# Side-chain swaps in a minibinder against a Pseudomonas integrase

The target was a site-specific integrase from Pseudomonas, possibly a single domain of it. Its site was mostly helical and presented aromatic, aliphatic, polar and charged side chains.

Target sequence: MKVKAGIAKDARLSFDRADLGKVLNLTALKREAQKHAWRYWLPLLGRATGARLEELCQLFTDDIITLQGTPCIRIDDTHKEQKLKNESSRRVLPIHPELIQLGFLSYVENVRLSEAHRLFPDLEARRDQLGHAPSKWFGRYRYKHGVCDPRKTFHSFRHTFIDDLRDAGVQDSLLKRLVGHVDGSMTFGVYGSRIPLEAMLNAITGLDLHITQ

Starting 70-residue binder: DEEEADERVEELIERLREQAKQPRGYMGKRMFLFLIRRVLERLERKYGRTGDEKYKDLMDELEEIEREFQ

Folding the sequences together gives this model.
């Protein structure tokens, strides 16, 4: 199966399984966490959500919510400091169980109890973007760990997420909701009571993240 | 409410004590010290505002945790 041929022509590449094992290596990520906790969480979140880097960098602790007993990430511009690429980017995403097992909710609670407000409070905006330093860091990090193709960037997590969901047979309408390609108000606004949370959780849980030790 | 806020501070101090003794990998030195500084600043303001020695006691406990981490 030639899953990546079309992506390469568009100058964007997904991560393959070997790439994921190299960039989602917990020993390596724990070393990076000594410098910044966001170095640990951003690659894991990118893999588990397919969210854009800036969407993750700008999260507040109150964007981590519980809907019907399911922990979720709200991608939204509720706070004036948050920016969305467009209205269709608004969505709620269940949190992959592997991230919970790794302690993501405990991390969120520590930051919430400190009243820092931002989930990654040591990020500073540059050129009006919080993602500038993480993007540069990830470029160095992936290269150091053997993912050297310059077409593979943080955004490759999103391409990989999309490819994996399609390969698993996830319906296109559900995929579009997960990645923010539908009317942005459908998950929060007039249609909020019709969020397909169980289907979204099943789709996300079905992904093997390929986290290595 | 003030009592609830105090409880949240005490809970975070306990979590930081656990981190110092059994480090979780996602919580590195820089984030640990950041959280300590935030709690110390809040306690300092509360102590300055109220004069209540309980806040001084909590600051002393947190400084001990910080020293043990180093």
């Amino acid at each position: 199966m030639k899953v990546k041929a079309g992506i390469a022509k568009d100058a964007r590449l997904s991560f393959d399984r070997a790439d994921l094992g190299k960039v989602l290596n917990l020993t390596a990520l724990k070393r990076e966490a000594q410098k910044h906790a966001w170095r640990y969480w951003l690659p894991l979140l990118g893999r588990a959500t397919g969210a854009r880097l800036e969407e993750l960098c700008q999260l507040f602790t109150d964007d981590i919510i519980t809907l019907q007993g399911t922990p979720c990430i709200r991608i939204d511009d509720t706070h004036k400091e948050q920016k969305l690429k467009n209205e269709s980017s608004r969505r709620v995403l269940p949190i992959h169980p592997e991230l919970i097992q790794l302690g993501f909710l405990s991390y969120v609670e520590n930051v919430r109890l400190s009243e820092a407000h931002r989930l990654f409070p040591d990020l500073e905006a540059r050129r009006d973007q919080l993602g500038h330093a993480p993007s540069k860091w990830f470029g160095r990090y992936r290269y150091k760990h053997g993912v050297c193709d310059p077409r593979k960037t943080f955004h490759s997590f999103r391409h990989t997420f999309i490819d994996d969901l399609r390969d698993a047979g996830v319906q296109d309408s559900l995929l579009k909701r997960l990645v923010g390609h539908v009317d942005g108000s459908m998950t929060f606004g007039v249609y909020g009571s019709r969020i397909p949370l169980e289907a979204m959780l099943n789709a996300i849980t079905g992904l093997d993240l390929h986290i290595t030790q | 409410d003030e009592e609830e806020a105090d409880e949240r501070v005490e809970e975070l101090i306990e979590r930081l004590r656990e981190q110092a003794k059994q480090p979780r990998g996602y919580m590195g030195k820089r984030m640990f010290l950041f959280l300590i500084r935030r709690v110390l600043e809040r306690l300092e303001r509360k102590y300055g505002r109220t004069g209540d020695e309980k806040y001084k006691d909590l600051m002393d406990e947190l400084e001990e945790i910080e020293r043990e981490f180093q």

The binder initially met the site with its first two helices and the loop between them. Neither it nor any mutant was made or assayed, so all structures and outcomes are predictions. Each mutant was built on and compared with the baseline, the best design up to that point, and its swaps were carried forward only where stated.

## Y26V

Binder Y26, in the loop, lay against target Y40, W41, G103 and Y107 and hydrogen-bonded to S106. Set against the baseline, the predicted affinity of Y26V came out far behind. The mutant could not be placed reliably on the target. Valine was probably too short to fill the space among the target's rings.

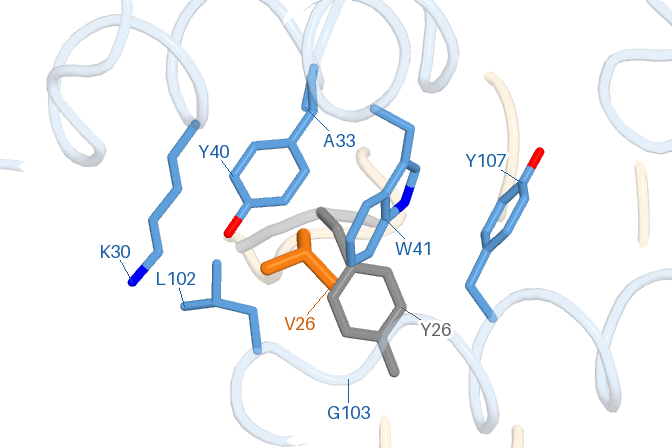
Y26V, with the old side chain gray, the new one orange and target residues, including Y40, W41 and Y107, blue. The close-ups each come from a single predicted structure, whose polar contacts are dashed; some don't hold up in repeat predictions, and the text doesn't count them.

## Y26F

Y26F removed the hydroxyl from the same tyrosine, the partner of target S106. The swap was classified as reducing predicted affinity. Phenylalanine kept the ring contacts but lost the hydrogen bond, suggesting that the hydroxyl contributed in this design.

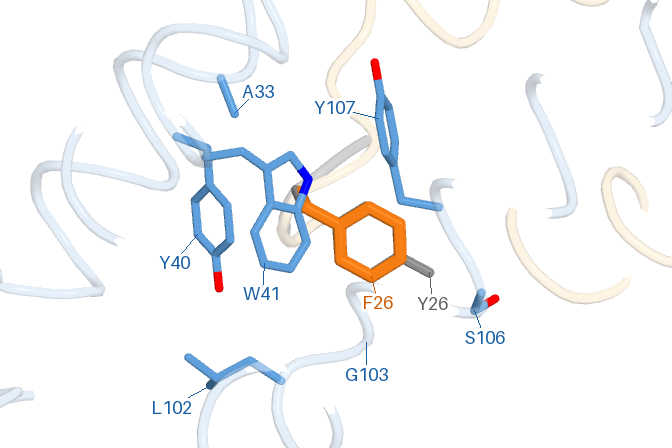
Y26F among target Y40, W41, G103, S106 and Y107.

## R24E

R24E reversed the charge of a binder loop residue that only grazed target L102, G103 and S106. In modelled binding, the mutant was essentially unchanged. Glutamate brushed target K30 and Q34, and binder M27 gained contact with target Y107. Apparently neither side chain was engaged enough here to matter.

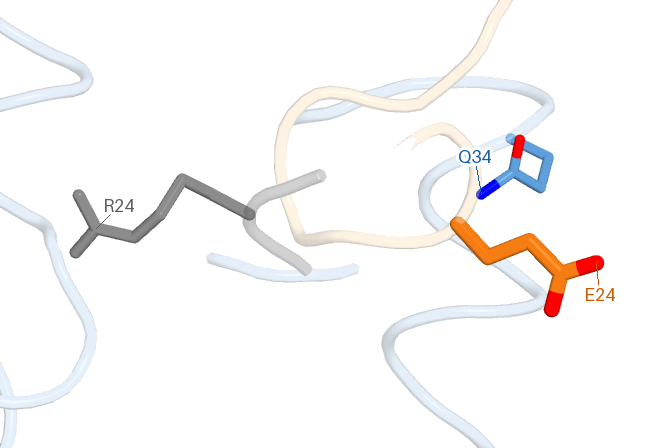
R24E near target Q34, with the old binder overlaid on the new pose.

## K29N

Binder K29, in helix 2, hydrogen-bonded through its backbone to target Q34. K29N brought predicted binding down from the baseline. The backbone bond survived and some packing was gained elsewhere, while binder R42 lost its hydrogen bond to the target S114 backbone. These mixed changes did not clearly explain the decline.

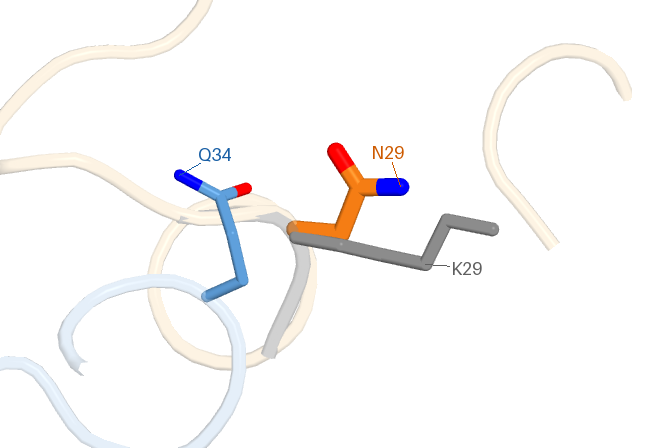
K29N beside target Q34.

## L35R

Binder L35, in helix 2, made light contact with target N110, V111 and S114. The binder with L35R was predicted to underperform the baseline by a wide margin. No dependable binding arrangement emerged, perhaps because a long, charged side chain could not be accommodated against this target helix.

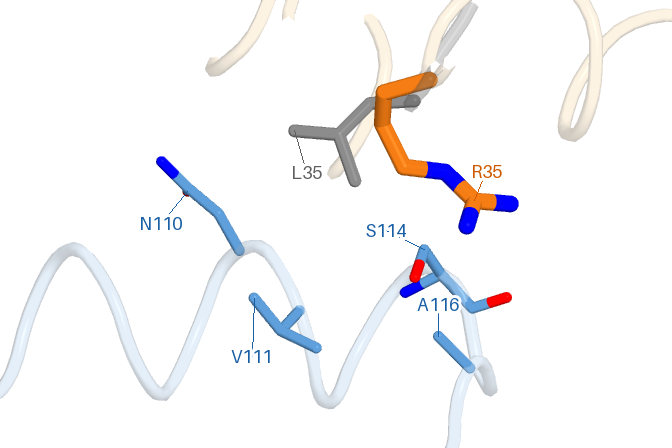
L35R overlaid on the earlier pose, with target N110, V111, S114 and A116.

## R30V

Binder R30, in helix 2, shared a backbone-to-backbone hydrogen bond with target Q34 and rested against K35 and H36. The computed affinity of R30V fell far behind that of the baseline. Its position on the target was uncertain. Valine branches close to the main chain and may have crowded the approach to Q34 or destabilized the helix.

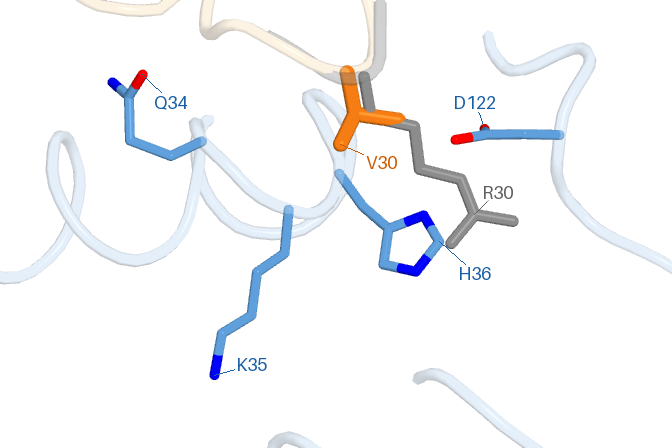
R30V with target Q34, K35, H36 and D122.

## R30G

R30G removed the side chain that lay along target K35 and H36. The swap was classified as enhancing predicted affinity, and the mutant became the baseline. Glycine kept the backbone bond to target Q34, although the arginine's packing was gone and binder M27 drew away from target N110. The position seemed to depend on a close backbone approach, which glycine could ease and valine hinder.

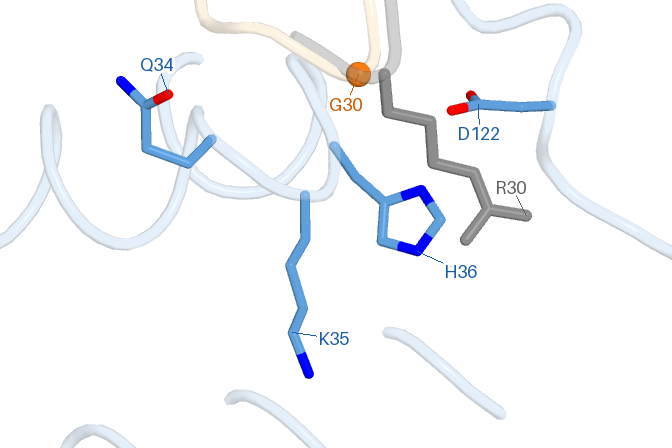
R30G with target Q34, K35, H36 and D122.

## Y26M

Y26M put a flexible chain in place of the binder ring that met target Y40, W41, G103, S106 and Y107. Modelled binding was severely impaired. Methionine lay against target K30, A33 and Y40 and made a backbone hydrogen bond to W41, leaving G103, S106 and Y107. Together with the earlier swaps, this suggested that hydrophobicity could not substitute for the ring's shape.

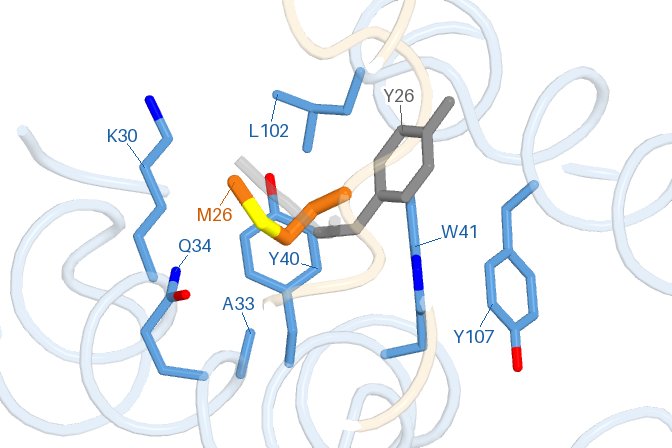
Y26M among target K30, A33, Y40, W41 and Y107.

## R15N, Q22R and R24E

Binder R15, in helix 1, hydrogen-bonded to target S106 and N110 and leaned on E109 and L113. In the binder loop, Q22 had no stable partner, while R24 now bonded to the target L102 backbone. R15N, Q22R and R24E together sent predicted binding far below the baseline. N15 held only target N110, neither new loop residue made steady contact, and binder Y26 lost its bond to target S106. This mutant alone could not show which swap was responsible.

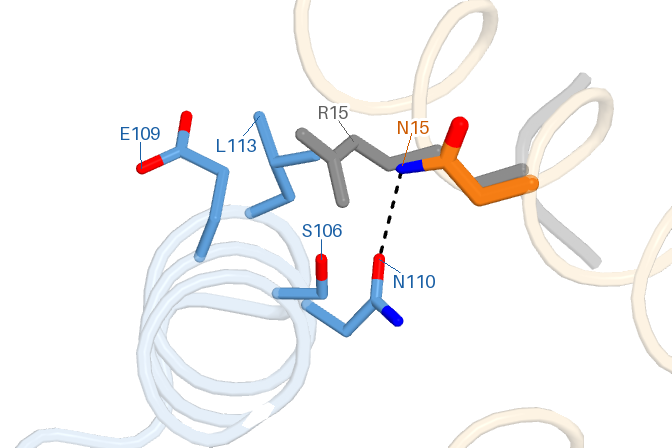
R15N from the combined mutant, with target S106, E109, N110 and L113.

## R15P, K29P and R38Q

R15P, K29P and R38Q altered both binder helices. R15 had bonded to target S106 and N110, K29 to target Q34, and R38 to the target backbone at S114 and E115. This binder was predicted to underperform the baseline greatly, and no trustworthy pose was found. Proline lacks an amide hydrogen and could have distorted either helix, while glutamine has less reach than arginine, but the effects were not separable.

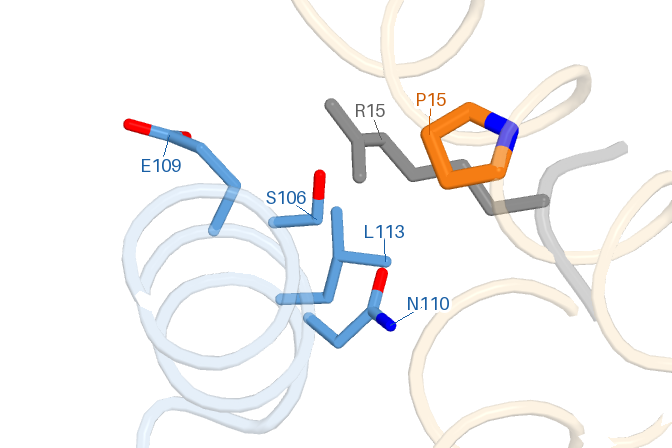
R15P with target S106, E109, N110 and L113.

## R15N

R15N alone shortened the binder side chain spanning target S106, E109, N110 and L113. Its predicted affinity came out ahead of the baseline, and the swap was carried forward with R30G. Asparagine retained the hydrogen bond to N110. Binder R38 gained packing against target S114, while binder Y26 lost its bond to target S106. A compact polar partner for N110 apparently sufficed, so the earlier loss with Q22R and R24E probably involved one or both of those swaps.

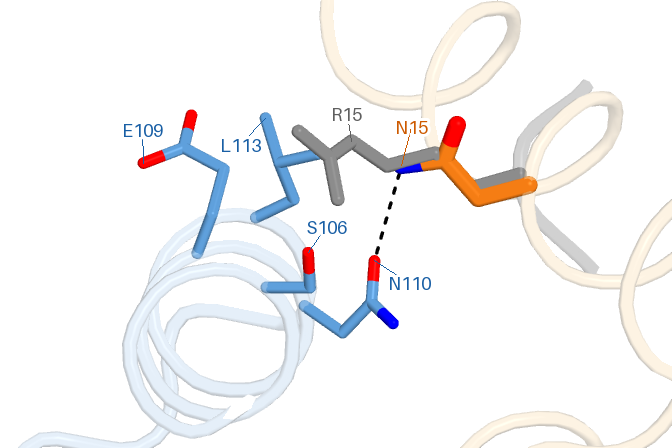
R15N with target S106, E109, N110 and L113.

## R24N

In this baseline, binder R24 hydrogen-bonded to the target backbone at Q101 and L102. R24N was classified as strongly reducing predicted affinity. Asparagine merely skimmed target K30, and binder R42 lost its bond to the target L113 backbone. Arginine's reach probably mattered once it engaged the backbone carbonyls, which would explain why R24E was tolerated in the starting design.

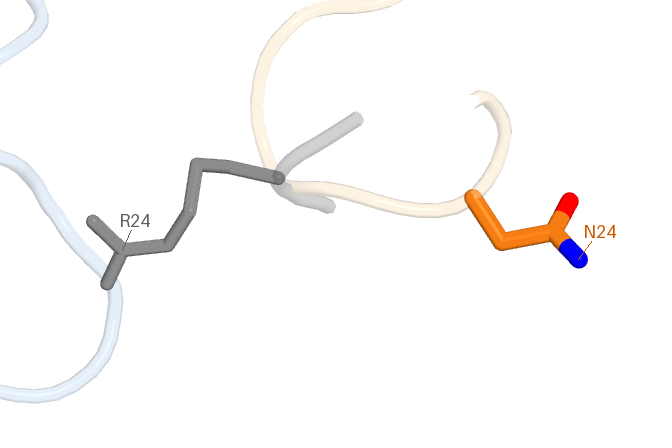
R24N, with the old binder overlaid on the new pose and no target residue near enough to draw.

## N15L

N15L replaced the binder amide bonded to target N110 with a nonpolar group of similar size. Computed binding was greatly impaired. Leucine made only glancing contact with target N110 and L113. The likely cost was the hydrogen bond that both arginine and asparagine had supplied.

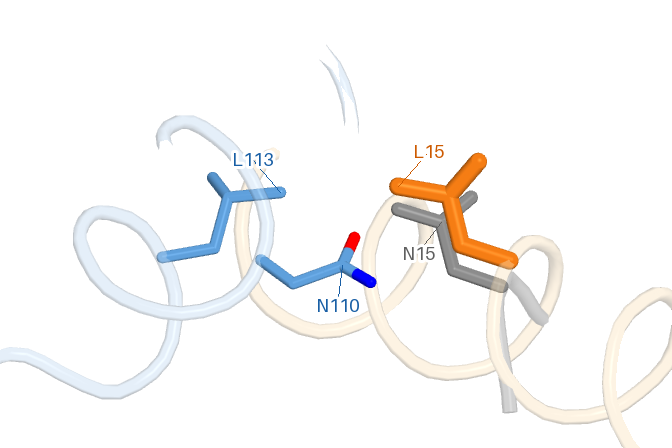
N15L beside target N110 and L113.

## L12Y, G28T and K29H

Binder L12, in helix 1, sat against target N110, L113 and S114. Binder G28, in the loop, grazed target A33 and Q34, and binder K29 bonded to Q34. L12Y, G28T and K29H took predicted binding sharply down. The pose shifted: Y12 kept the leucine's partners and T28 met target K30, but H29 had no lasting contact and binder R24 lost its bonds to the target backbone. Added bulk may have displaced the loop, although no swap was isolated.

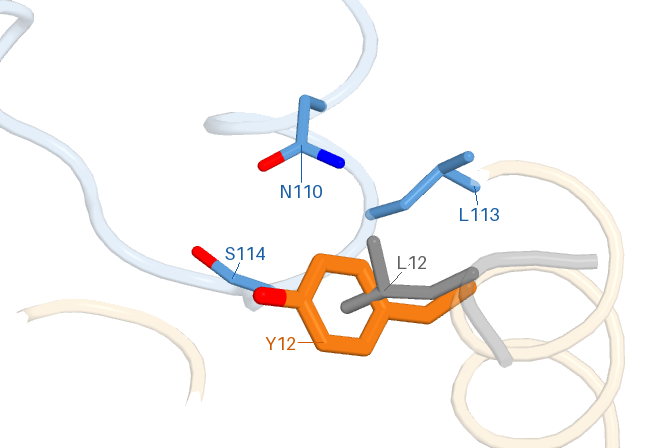
L12Y against target N110, L113 and S114.

## A5S, E11R and R42I

In binder helix 1, A5 had no consistent contact, and E11 touched target L113 near the like-charged E109. Binder R42, in helix 2, formed a salt bridge with target E115 and bonded to the backbone of L113 and S114. The binder with A5S, E11R and R42I was predicted to outbind the baseline and replaced it.

R11 formed a salt bridge with target E109, I42 lay against target S114 and E115, and S5 just reached E115. Binder R45 took over the E115 salt bridge, and binder Y26 regained its bond to target S106. Turning repulsion into attraction at E109 plausibly helped, but no single swap could be credited.

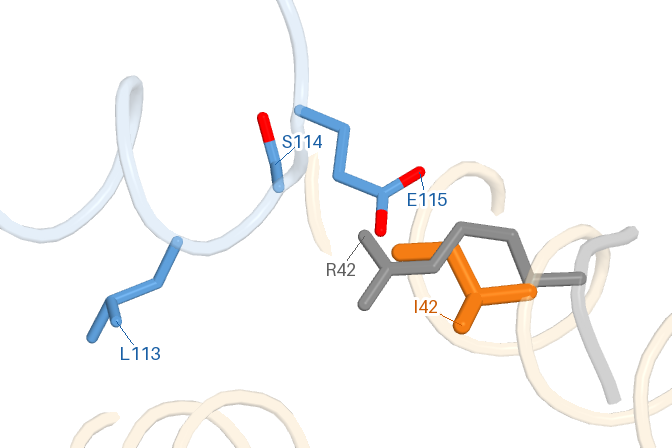
R42I with target L113, S114 and E115.

## M27L

Binder M27, in the loop, had only marginal contact with target N110. The modelled affinity of M27L came out far behind the baseline. Leucine found no steady partner. Binder M31 gained contact with target P121, but binder R24 and Y26 lost their hydrogen bonds to target Q101, L102 and S106. Methionine may therefore have helped position the loop.

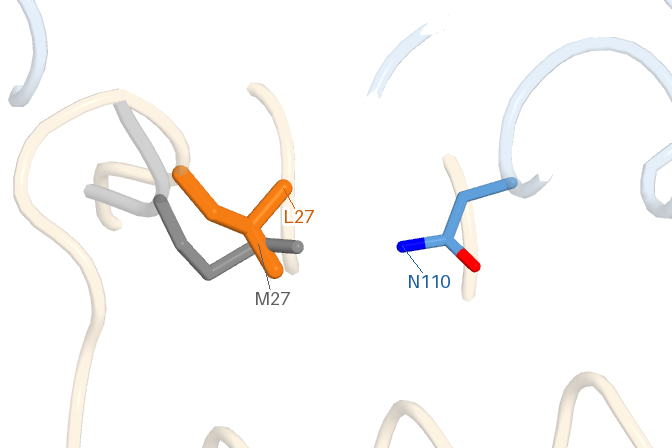
M27L near target N110.

## R8Y, L12Q and R45K

Binder R8, in helix 1, rested on target L113, binder L12 covered target N110, L113 and S114, and binder R45, in helix 2, paired with target E115. The mutant with R8Y, L12Q and R45K was classified as strongly reducing predicted affinity. Its placement was unresolved. A polar glutamine may have disrupted the packing around L113, though either other swap could have contributed.

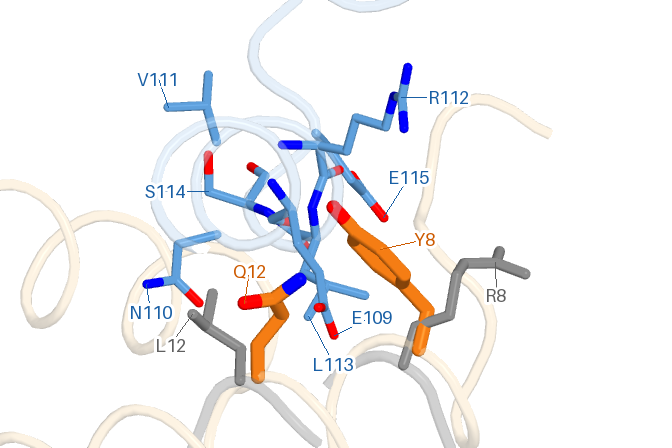
L12Q and R8Y overlaid on the earlier pose, with target residues E109 through E115.

## Final design and target preferences

The best design carried A5S, E11R, R15N, R30G and R42I. It was predicted to bind far better than the starting design, with a confidently modelled interface.

Final sequence: DEEESDERVERLIENLREQAKQPRGYMGKGMFLFLIRRVLEILERKYGRTGDEKYKDLMDELEEIEREFQ

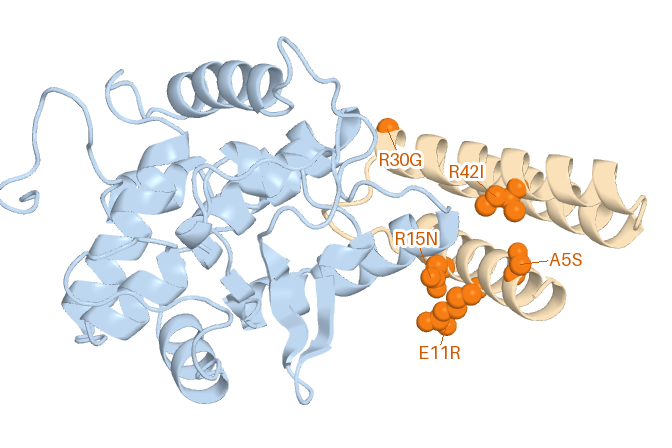
The final complex, with the target pale blue, the binder pale orange and side chains that differ from the start shown as orange spheres.

In the binder loop, the predictions favored tyrosine at 26, with its ring among target Y40, W41 and Y107 and its hydroxyl available to S106. They also favored arginine at 24, reaching the target backbone at Q101 and L102, and methionine over leucine at 27.

In helix 1, they favored a compact hydrogen-bonding side chain at 15 for target N110. The best design also kept L12 against target L113 and placed a positive charge at 11 opposite target E109. In helix 2, glycine was preferred at 30, where the backbone met target Q34. Hydrophobic binder residues M31, F34, L35 and I42 supplied packing, while R38 and R45 engaged the target's S114–E115 backbone and E115 charge, respectively, although most of these roles were not examined individually.

The predictions disfavored nonaromatic residues at binder position 26, valine at 30, leucine at 15, arginine at 35 and asparagine at 24 or 29. Helix prolines and replacements of L12 also fared poorly, but appeared only alongside other swaps.